Antibody Fv designs against endoribonuclease YbeY

The target was endoribonuclease YbeY from a Tissierellia bacterium: MTIYYDGQDKLTPEQKDWIERALETVFRVEGLDQAGEVSISFMDDEAIRQLNLEYRQLDATTDVLSFPQLESLAEAKALDYLFLGDIVINLDQVARQAGEYGHSQARELSYLTVHSLYHLLGFDHLEDDDKQQMRQKEKVIMELLEEI

The starting Fv, its heavy (H:) and light (L:) chains each numbered sequentially, was: VH: DVQLQESGPSLVKPSQTLSLTCSVTGDVDTDEPWSWIRKFPGNRLEYMGYVASNGYTYYNPSLKSRISITRDTSKNQYYLDLNSVTTEDTATYYCANGHLNYWGQGTLVTVSA VL: DIVLTQSPATLSVTPGNSVSLSCRASQSVDIILHWYQQKSHESPRLLIKFAAILASGIPSRFSGSGSGTDFTLSINSVETEDFGMYFCQQKRGPLVTFGGGTKLEIK

Co-folded model of the target and the binder:
Amino acid sequence: MTIYYDGQDKLTPEQKDWIERALETVFRVEGLDQAGEVSISFMDDEAIRQLNLEYRQLDATTDVLSFPQLESLAEAKALDYLFLGDIVINLDQVARQAGEYGHSQARELSYLTVHSLYHLLGFDHLEDDDKQQMRQKEKVIMELLEEI
Amino acid sequence: DVQLQESGPSLVKPSQTLSLTCSVTGDVDTDEPWSWIRKFPGNRLEYMGYVASNGYTYYNPSLKSRISITRDTSKNQYYLDLNSVTTEDTATYYCANGHLNYWGQGTLVTVSA
Amino acid sequence: DIVLTQSPATLSVTPGNSVSLSCRASQSVDIILHWYQQKSHESPRLLIKFAAILASGIPSRFSGSGSGTDFTLSINSVETEDFGMYFCQQKRGPLVTFGGGTKLEIK
């Protein structure tokens, strides 16, 4: 899996390693072994607010925006090459959430990466049952990342 | 800053292989994939493909039988081979990073008998 | 392939006036559309990423808008250094494609 970074000069090597391990762990757990690509861009509050306004008509910051190319995990498993789509991560929010929850920024980046990957694989949290399924999947991944 | 420089022949005969080198200097992230793009006469841009840090390649389907993109990480060099060229392959060839925000200066390659 | 159609093909403008350049996609690209400038004898230069976000070092007279299939690049008060070619670019699929370009020239 190839990751296209934009704004990666704002990351430490450790933070980048955690993002890459998060992606590998999601793929291993979900049984995905195909080649493919994903784009990850890093922005501040102002830039992501502008994107959120343009894309979702919401004049507000958010922690992440995800732009999936696939509709489901079943579709992903049927393809030979995975074009997952784009992730935009708000580094200002990463810093605030890491401080609020008592986690490193690298751990918080890993969580947002996992969360976004499940969106790119077609999971959402519009209904309560969907929210619970997605949170349980995220929890499994984070437990595996933290064991290592 | 990152600097990219294409090098190779400016003239290639039909049916031969076009071979170009991209040399990258500066603050290079060796984990980044690197792309080749060409610009035809008349200003049409065509994305050719990339090579990732782990050696994985993606090629434009219109070229996939003729194209090879490789890398030498010890030299920070990236290579384009395009086989069986015709006059329709006459273009300016660029190398660029994966997000296409760093581009080389470009090299004009003419395919002529 | 996703086809990007730029209009107009050529736009003549007196410096100091404002212009808008259009890019239309054959199918939705969400906001995964970027704008490039290429001056004569230079390489393409990224201006706008994700339809609306200025790339590093780009003057604030440039702006972008749109989502889905219709996108606009605006230049407020064109300067003489702005003349050249402008291309839109998308990556909603595995294949990157570019628009045919708009030439911005002095009137």
């Amino acid at each position: 899996m190839t990751i296209y970074y934009d704004g990666q000069d704002k990351l430490t090597p450790e933070q980048k390693d955690w993002i890459e391990r998060a992606l590998e762990t999601v793929f291993r757990v979900e049984g995905l072994d195909q080649a493919g690509e994903v784009s990850i861009s890093f922005m501040d509050d102002e830039a992501i607010r502008q994107l959120n306004l343009e894309y979702r008509q919401l004049d507000a910051t958010t922690d992440v925006l995800s732009f999936p190319q696939l509709e489901s995990l079943a579709e992903a498993k049927a393809l030979d090459y995975l074009f997952l789509g784009d992730i935009v991560i708000n580094l200002d929010q990463v810093a605030r959430q890491a401080g609020e929850y008592g986690h490193s920024q690298a751990r918080e980046l890993s969580y947002l990466t996992v969360h976004s990957l499940y969106h790119l694989l077609g999971f959402d949290h519009l209904e309560d049952d969907d929210k619970q399924q997605m949170r349980q999947k995220e929890k499994v991944i984070m437990e595996l990342l933290e064991e290592i | 800053d990152v600097q990219l420089q294409e090098s190779g022949p400016s003239l290639v005969k039909p049916s031969q292989t076009l071979s170009l080198t991209c040399s990258v200097t500066g603050d290079v992230d060796t984990d980044e994939p690197w792309s080749w793009i060409r610009k035809f006469p008349g200003n049409r841009l065509e994305y050719m493909g990339y090579v990732a840090s782990n050696g994985y390649t993606y090629y434009n389907p219109s070229l996939k039988s003729r194209i090879s993109i490789t890398r030498d990480t010890s030299k920070n060099q990236y290579y384009l081979d395009l086989n069986s060229v015709t006059t329709e392959d006459t273009a300016t060839y660029y190398c660029a990073n994966g997000h296409l925000n760093y581009w080389g200066q470009g090299t004009l390659v003419t395919v002529s008998a | 392939d996703i086809v990007l159609t730029q209009s107009p093909a050529t736009l003549s403008v007196t410096p100091g006036n404002s212009v808008s350049l259009s890019c239309r996609a054959s199918q939705s690209v969400d906001i995964i559309l970027h704008w490039y400038q290429q001056k004569s004898h230079e390489s393409p230069r990224l201006l706008i990423k994700f339809a609306a976000i200025l790339a590093s070092g780009i003057p604030s007279r440039f702006s972008g808008s749109g989502s889905g299939t219709d996108f606009t690049l605006s230049i407020n008060s064109v300067e003489t250094e702005d003349f050249g070619m402008y291309f839109c670019q998308q990556k909603r699929g595995p294949l990157v494609t570019f628009g045919g370009g708009t030439k911005l020239e002095i009137k």

All structures and binding outcomes described here were computed, not measured.

The first design was L:Ile53Gly/L:Arg92Phe. L:Ile53 had rested against target Met43, Ala47, Gln50 and Leu51, and L:Arg92 had hydrogen-bonded to target Gln69. Against the starting Fv, which served as the reference, the pair was predicted to impair binding severely. No reliable pose emerged, but glycine presumably left a largely hydrophobic patch uncovered.

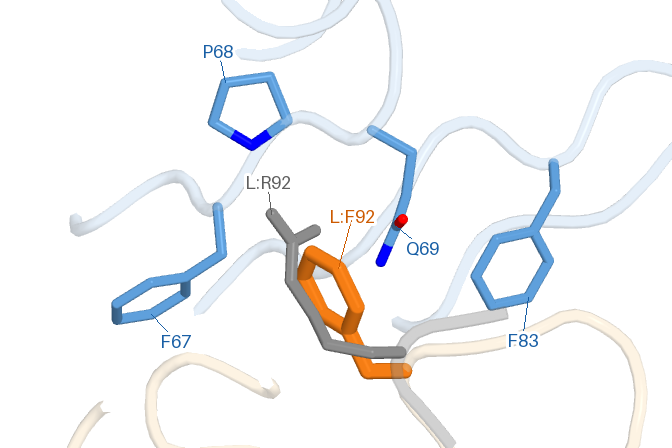
L:Arg92Phe overlaid on the reference pose, with the old side chain gray, the new one orange and target Phe67, Pro68, Gln69 and Phe83 blue. Each close-up shows one of several predicted models, with close polar atoms joined by dashes; the text follows the consensus of the predictions, so the two can differ.

H:Tyr56Ser/L:Phe50Val replaced two rings, the first touching target Ala35 and Tyr81, the second target Ser41, Met43, Leu51 and Val88. Predicted binding was greatly diminished. The complex could not be modelled with confidence; the smaller side chains probably filled these surfaces poorly.

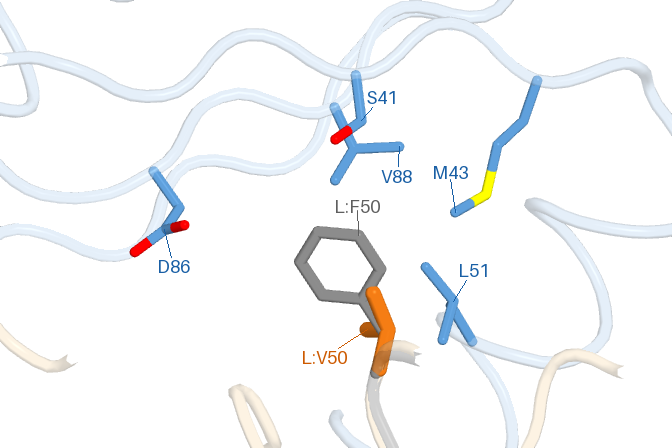
L:Phe50Val overlaid on the reference pose, near target Ser41, Met43, Leu51 and Val88.

L:Phe50Leu/L:Ala52Leu changed the same phenylalanine and an alanine whose backbone had hydrogen-bonded to target Gln50. This design was predicted to impair binding. The pose shifted: L:Leu52 met target Gln50, Leu51 and Glu54, while L:Leu50 lay against target Asp86. Leucine apparently could not hold the ring's place on the hydrophobic patch.

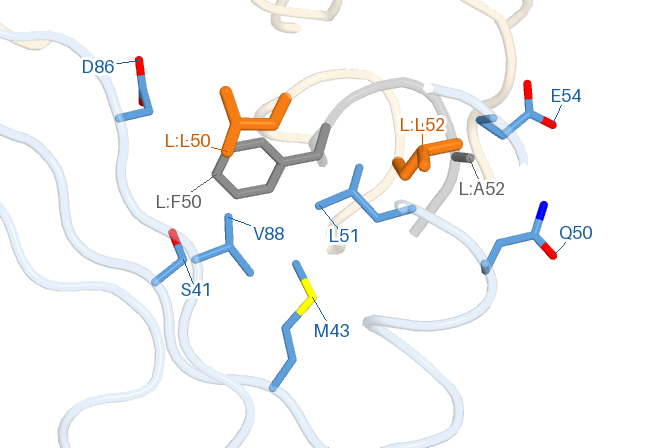
L:Phe50Leu/L:Ala52Leu with target Met43, Gln50, Leu51, Glu54 and Asp86.

H:Pro33Glu/L:Phe50Gly again changed that ring, along with a proline that had touched target Thr2 and Tyr4. The replacements were predicted to diminish binding sharply, and gave no dependable pose. Removing the ring was a plausible cause, though the added charge may have contributed.

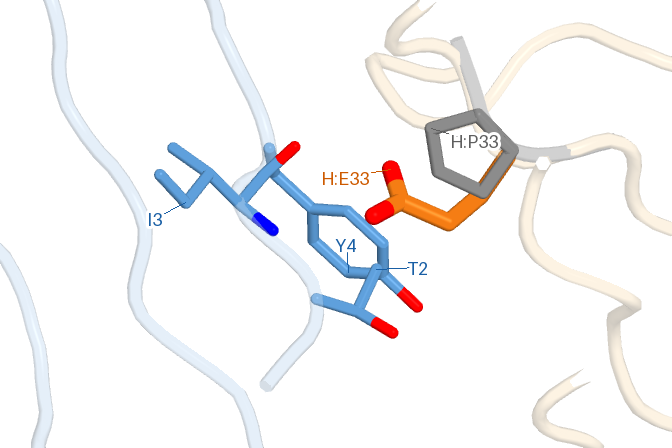
H:Pro33Glu overlaid on the reference pose, beside target Thr2, Ile3 and Tyr4.

Next came H:His99Glu/L:Ile53Met. The histidine had lain along target Tyr4, Tyr5 and Asp6, hydrogen-bonding to their backbone, and the isoleucine had covered the patch around target Met43. Predicted binding was severely impaired. The new contacts were uncertain, but glutamate may have fitted this strand poorly and been repelled by target Asp6.

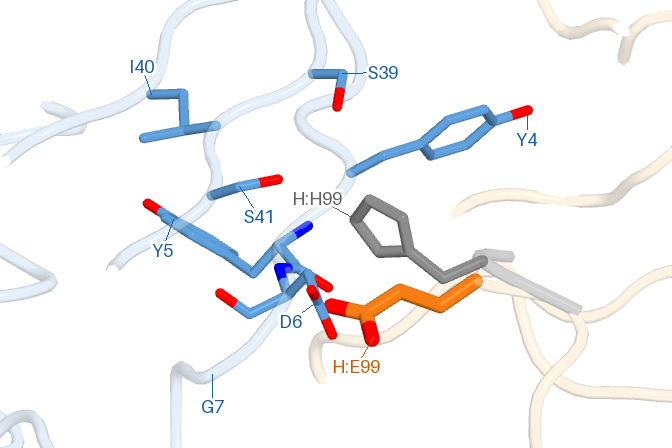
H:His99Glu overlaid on the reference pose, along target Tyr4, Tyr5 and Asp6.

H:Tyr56Ser/L:Lys91Glu altered the tyrosine beside target Tyr81 and a lysine that had formed a salt bridge with target Glu37 and touched target Tyr4 and Phe83. It was predicted to diminish binding greatly. The Fv moved to another site, with H:Ser56 against target Arg135 and L:Glu91 paired with target Lys139. Placing an acid opposite target Glu37 likely disfavored the original pose.

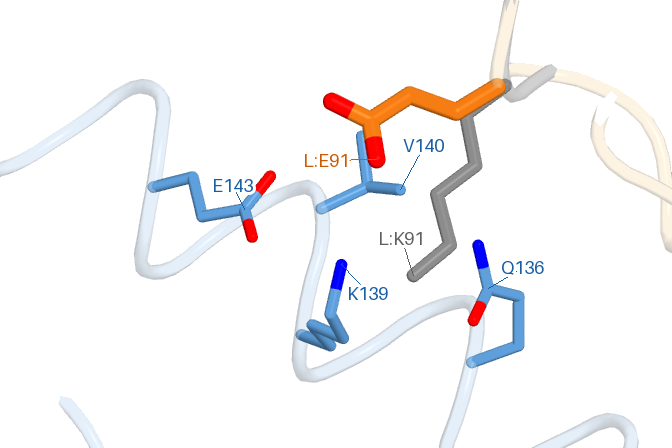
L:Lys91Glu near target Lys139, Val140 and Glu143, with the reference Fv overlaid on this design's pose.

In H:Asp31Gln/L:Phe50Leu, the aspartate had paired with target Lys16 while lying near the like-charged target Glu20, and the ring had covered target Met43 and Leu51. This combination was predicted to impair binding heavily. Without a trustworthy pose, contacts could not explain why it fared worse than the earlier design containing L:Leu50.

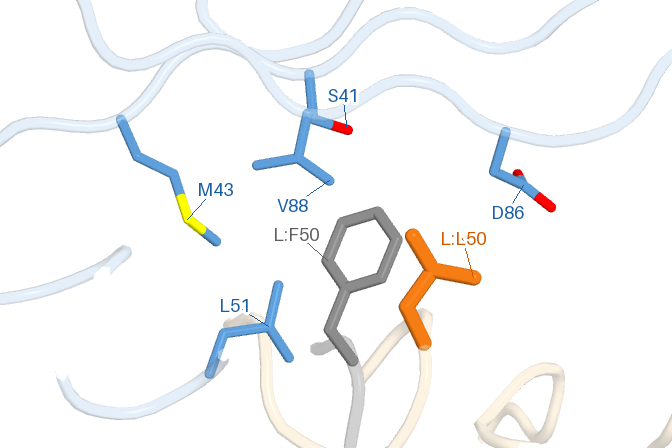
L:Phe50Leu with target Ser41, Met43, Leu51, Asp86 and Val88.

H:Glu32Gly/H:Tyr56Arg replaced a glutamate hydrogen-bonded to target Gln8 and the tyrosine against target Ala35 and Tyr81. Predicted binding was diminished. H:Arg56 still reached target Tyr81, but H:Gly32 only grazed target Ile3, and hydrogen bonds elsewhere to target Tyr4, Gln8 and Gln69 disappeared. The thinner polar network may have been responsible.

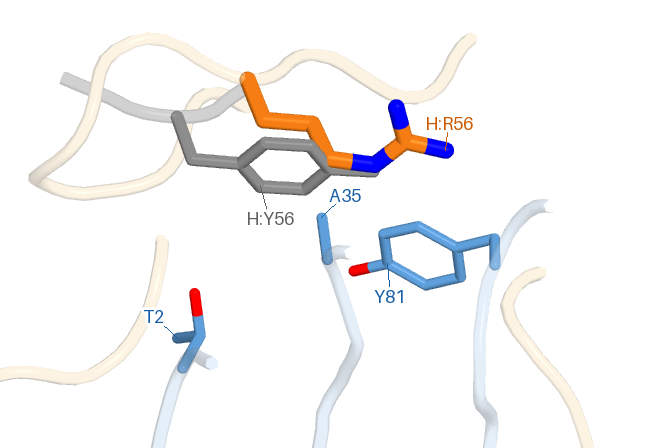
H:Tyr56Arg with target Thr2, Ala35 and Tyr81.

In H:Ala52Asn/L:Ile32Leu, the alanine had touched target Thr2, and the isoleucine target Phe67 and Asp86. The design was predicted to improve binding and became the reference. H:Asn52 hydrogen-bonded to target Tyr81 and L:Leu32 kept the same partners, although the salt bridge from H:Asp31 to target Lys16 was lost. Either the new bond or a better-fitting leucine could have supplied the gain.

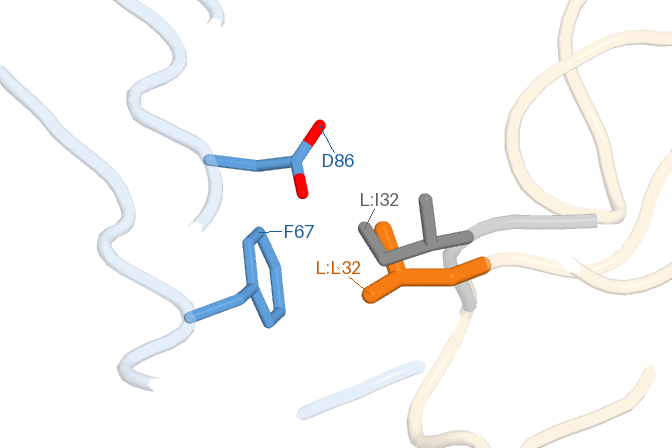
L:Ile32Leu with target Phe67 and Asp86.

H:Tyr56Phe/H:Gly98His followed. In the reference, the tyrosine lay against target Tyr81 and Phe83, and the glycine had no consistent contact. Predicted to boost binding, both replacements were carried forward. H:Phe56 stayed on target Tyr81, while H:His98 took over from H:His99 against target Tyr4, which also gained a hydrogen bond with H:Asn52. Fuller engagement of that tyrosine probably helped, and the hydroxyl of H:Tyr56 seemed dispensable.

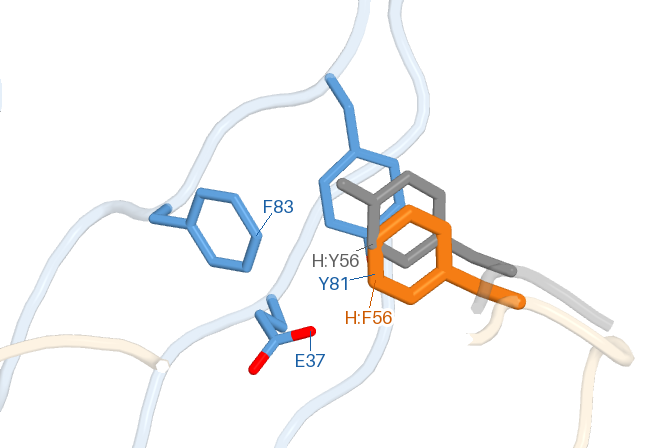
H:Tyr56Phe with target Glu37, Tyr81 and Phe83.

H:Phe56Leu/L:Gly93Ala changed the ring on target Tyr81 and a glycine that had brushed target Gln69. It was predicted to impair binding. Both new residues kept those contacts, but H:Asn54 lost a hydrogen bond to target Thr2. Leucine may have matched the target's aromatic surface less well than a flat ring, or alanine may have strained its loop.

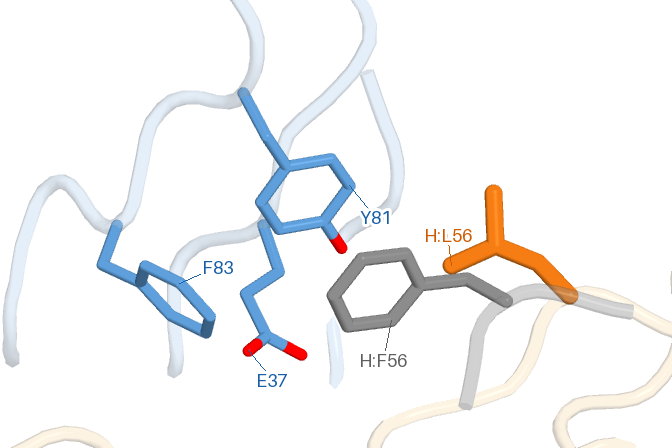
H:Phe56Leu with target Glu37, Tyr81 and Phe83.

For H:His98Val/L:Asp30Met, the histidine had rested on target Tyr4, and the aspartate on target Tyr55 and Phe67. Predicted binding was essentially unchanged, so the reference was retained. H:Val98 scarcely reached target Tyr4, while L:Met30 touched both rings. A more hydrophobic contact there might have offset the looser heavy-chain contact.

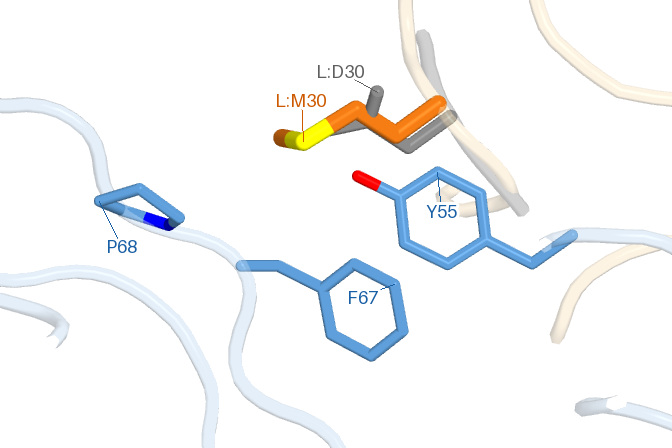
L:Asp30Met with target Tyr55, Phe67 and Pro68.

H:Asp31Asn/H:Pro33Ala replaced an aspartate that by then only skimmed target Tyr4 and a proline that sat against it. The pair was predicted to boost binding and became the reference. H:Ala33 kept the contact, H:His99 regained its own with target Tyr4, and H:Asn31 lightly touched target Thr2 through Tyr5 and Glu20. Removing a charge near that glutamate, or freeing the loop from proline, may have let it settle along the strand.

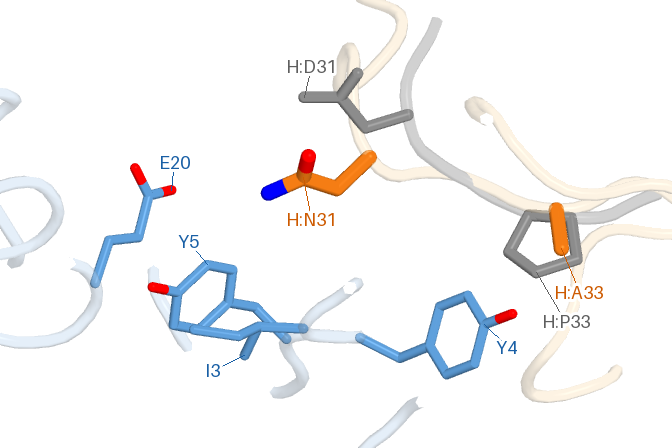
H:Asp31Asn/H:Pro33Ala with target Ile3, Tyr4, Tyr5 and Glu20.

In L:Leu32Gln/L:Lys49Arg, the leucine had lain against target Phe67 and Asp86, and the framework lysine had formed a salt bridge with target Asp6. These replacements were predicted to diminish binding. L:Arg49 preserved the bridge, while L:Gln32 hydrogen-bonded to target Asp86 but left target Phe67. The polar bond seemingly did not repay the lost hydrophobic packing.

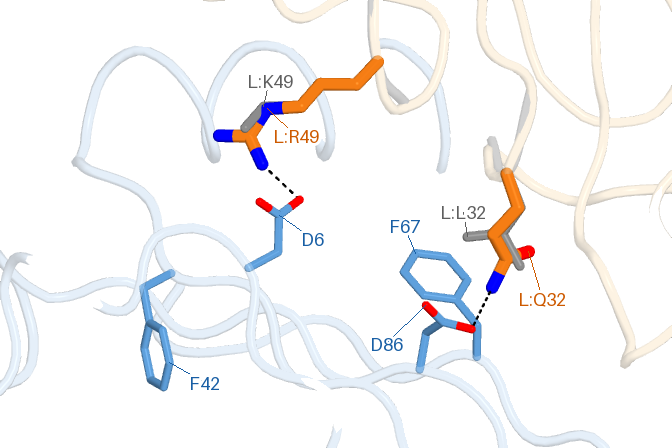
L:Leu32Gln/L:Lys49Arg with target Asp6, Phe42, Phe67 and Asp86.

H:Ser53Asp/H:Asn54Pro involved two neighbors of target Thr2: the serine had grazed it and the asparagine had hydrogen-bonded to it. Predicted binding stayed about level, and the reference stood. H:Asp53 made no lasting contact and H:Pro54 only a faint one, suggesting that this hydrogen bond mattered little.

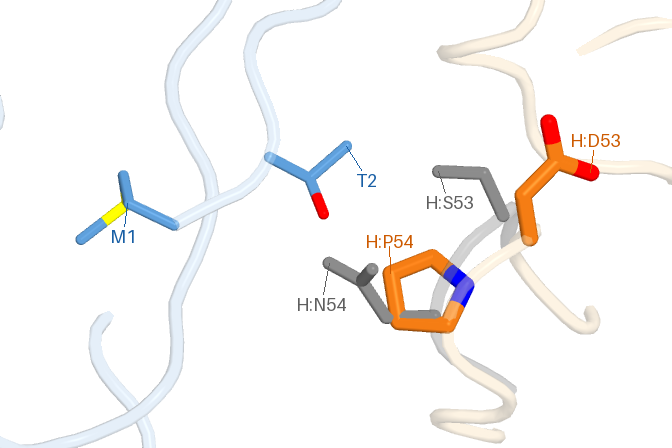
H:Ser53Asp/H:Asn54Pro with target Met1 and Thr2.

L:Ile53Phe/L:Pro94Phe changed the isoleucine on target Met43, Ala47, Gln50 and Leu51 and a proline on target Phe83. The design was predicted to impair binding. L:Phe94 added a contact with target Gln69, but L:Phe53 lost target Gln50 and Leu51, so its ring probably fitted the helix less well than isoleucine.

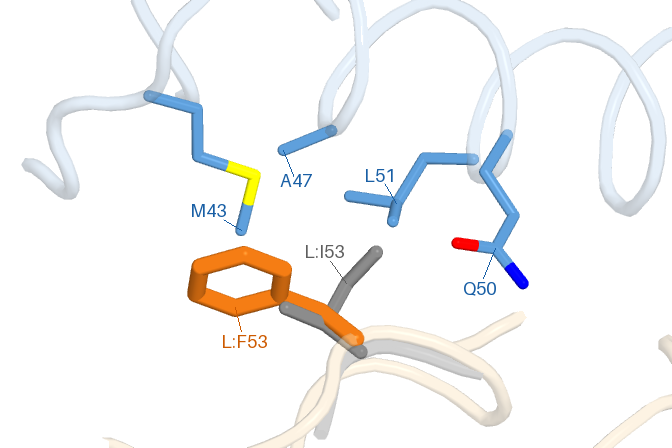
L:Ile53Phe with target Met43, Ala47, Gln50 and Leu51.

The best design overall carried H:Asp31Asn/H:Pro33Ala/H:Ala52Asn/H:Tyr56Phe/H:Gly98His/L:Ile32Leu. It had a confidently modelled interface and was predicted to improve binding greatly over the starting Fv.

Its sequence was: VH: DVQLQESGPSLVKPSQTLSLTCSVTGDVDTNEAWSWIRKFPGNRLEYMGYVNSNGFTYYNPSLKSRISITRDTSKNQYYLDLNSVTTEDTATYYCANHHLNYWGQGTLVTVSA VL: DIVLTQSPATLSVTPGNSVSLSCRASQSVDILLHWYQQKSHESPRLLIKFAAILASGIPSRFSGSGSGTDFTLSINSVETEDFGMYFCQQKRGPLVTFGGGTKLEIK

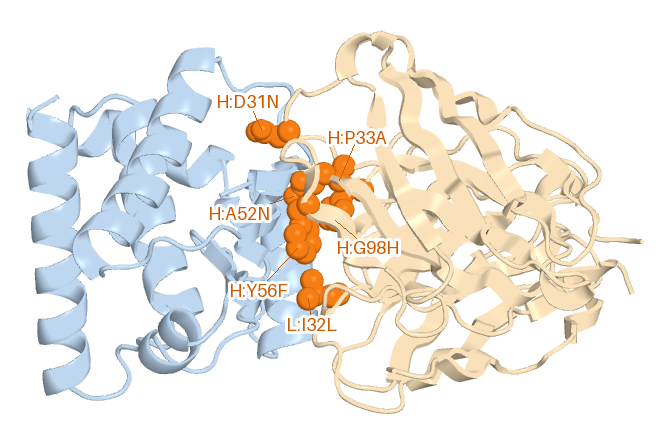
The final complex, with the target pale blue, the Fv pale orange and side chains that differ from the start as orange spheres.

Because replacements always came in pairs, preferences at single positions remained inferences. On the heavy chain, the predictions favored neutral residues gathered around target Tyr4: H:His98 and H:His99 along its strand, a small H:Ala33 with H:Asn31 nearby, and H:Asn52 hydrogen-bonding to target Tyr4 and Tyr81. They also favored an aromatic ring, as in H:Phe56, against target Tyr81 and Phe83. H:Ser53 and H:Asn54 tolerated change.

On the light chain, the predictions favored hydrophobic side chains of particular shapes: aromatic L:Phe50 and branched L:Ile53 over target Met43 and Leu51, and L:Leu32 against target Phe67. The best design also kept L:Lys49 paired with target Asp6 and L:Arg92 hydrogen-bonded to target Pro68 and Gln69. Predicted binding suffered in designs that removed the ring at L:50 or H:56, reshaped L:Ile53, made L:32 polar, or put glutamate at H:99 or L:91, near the target's own acids.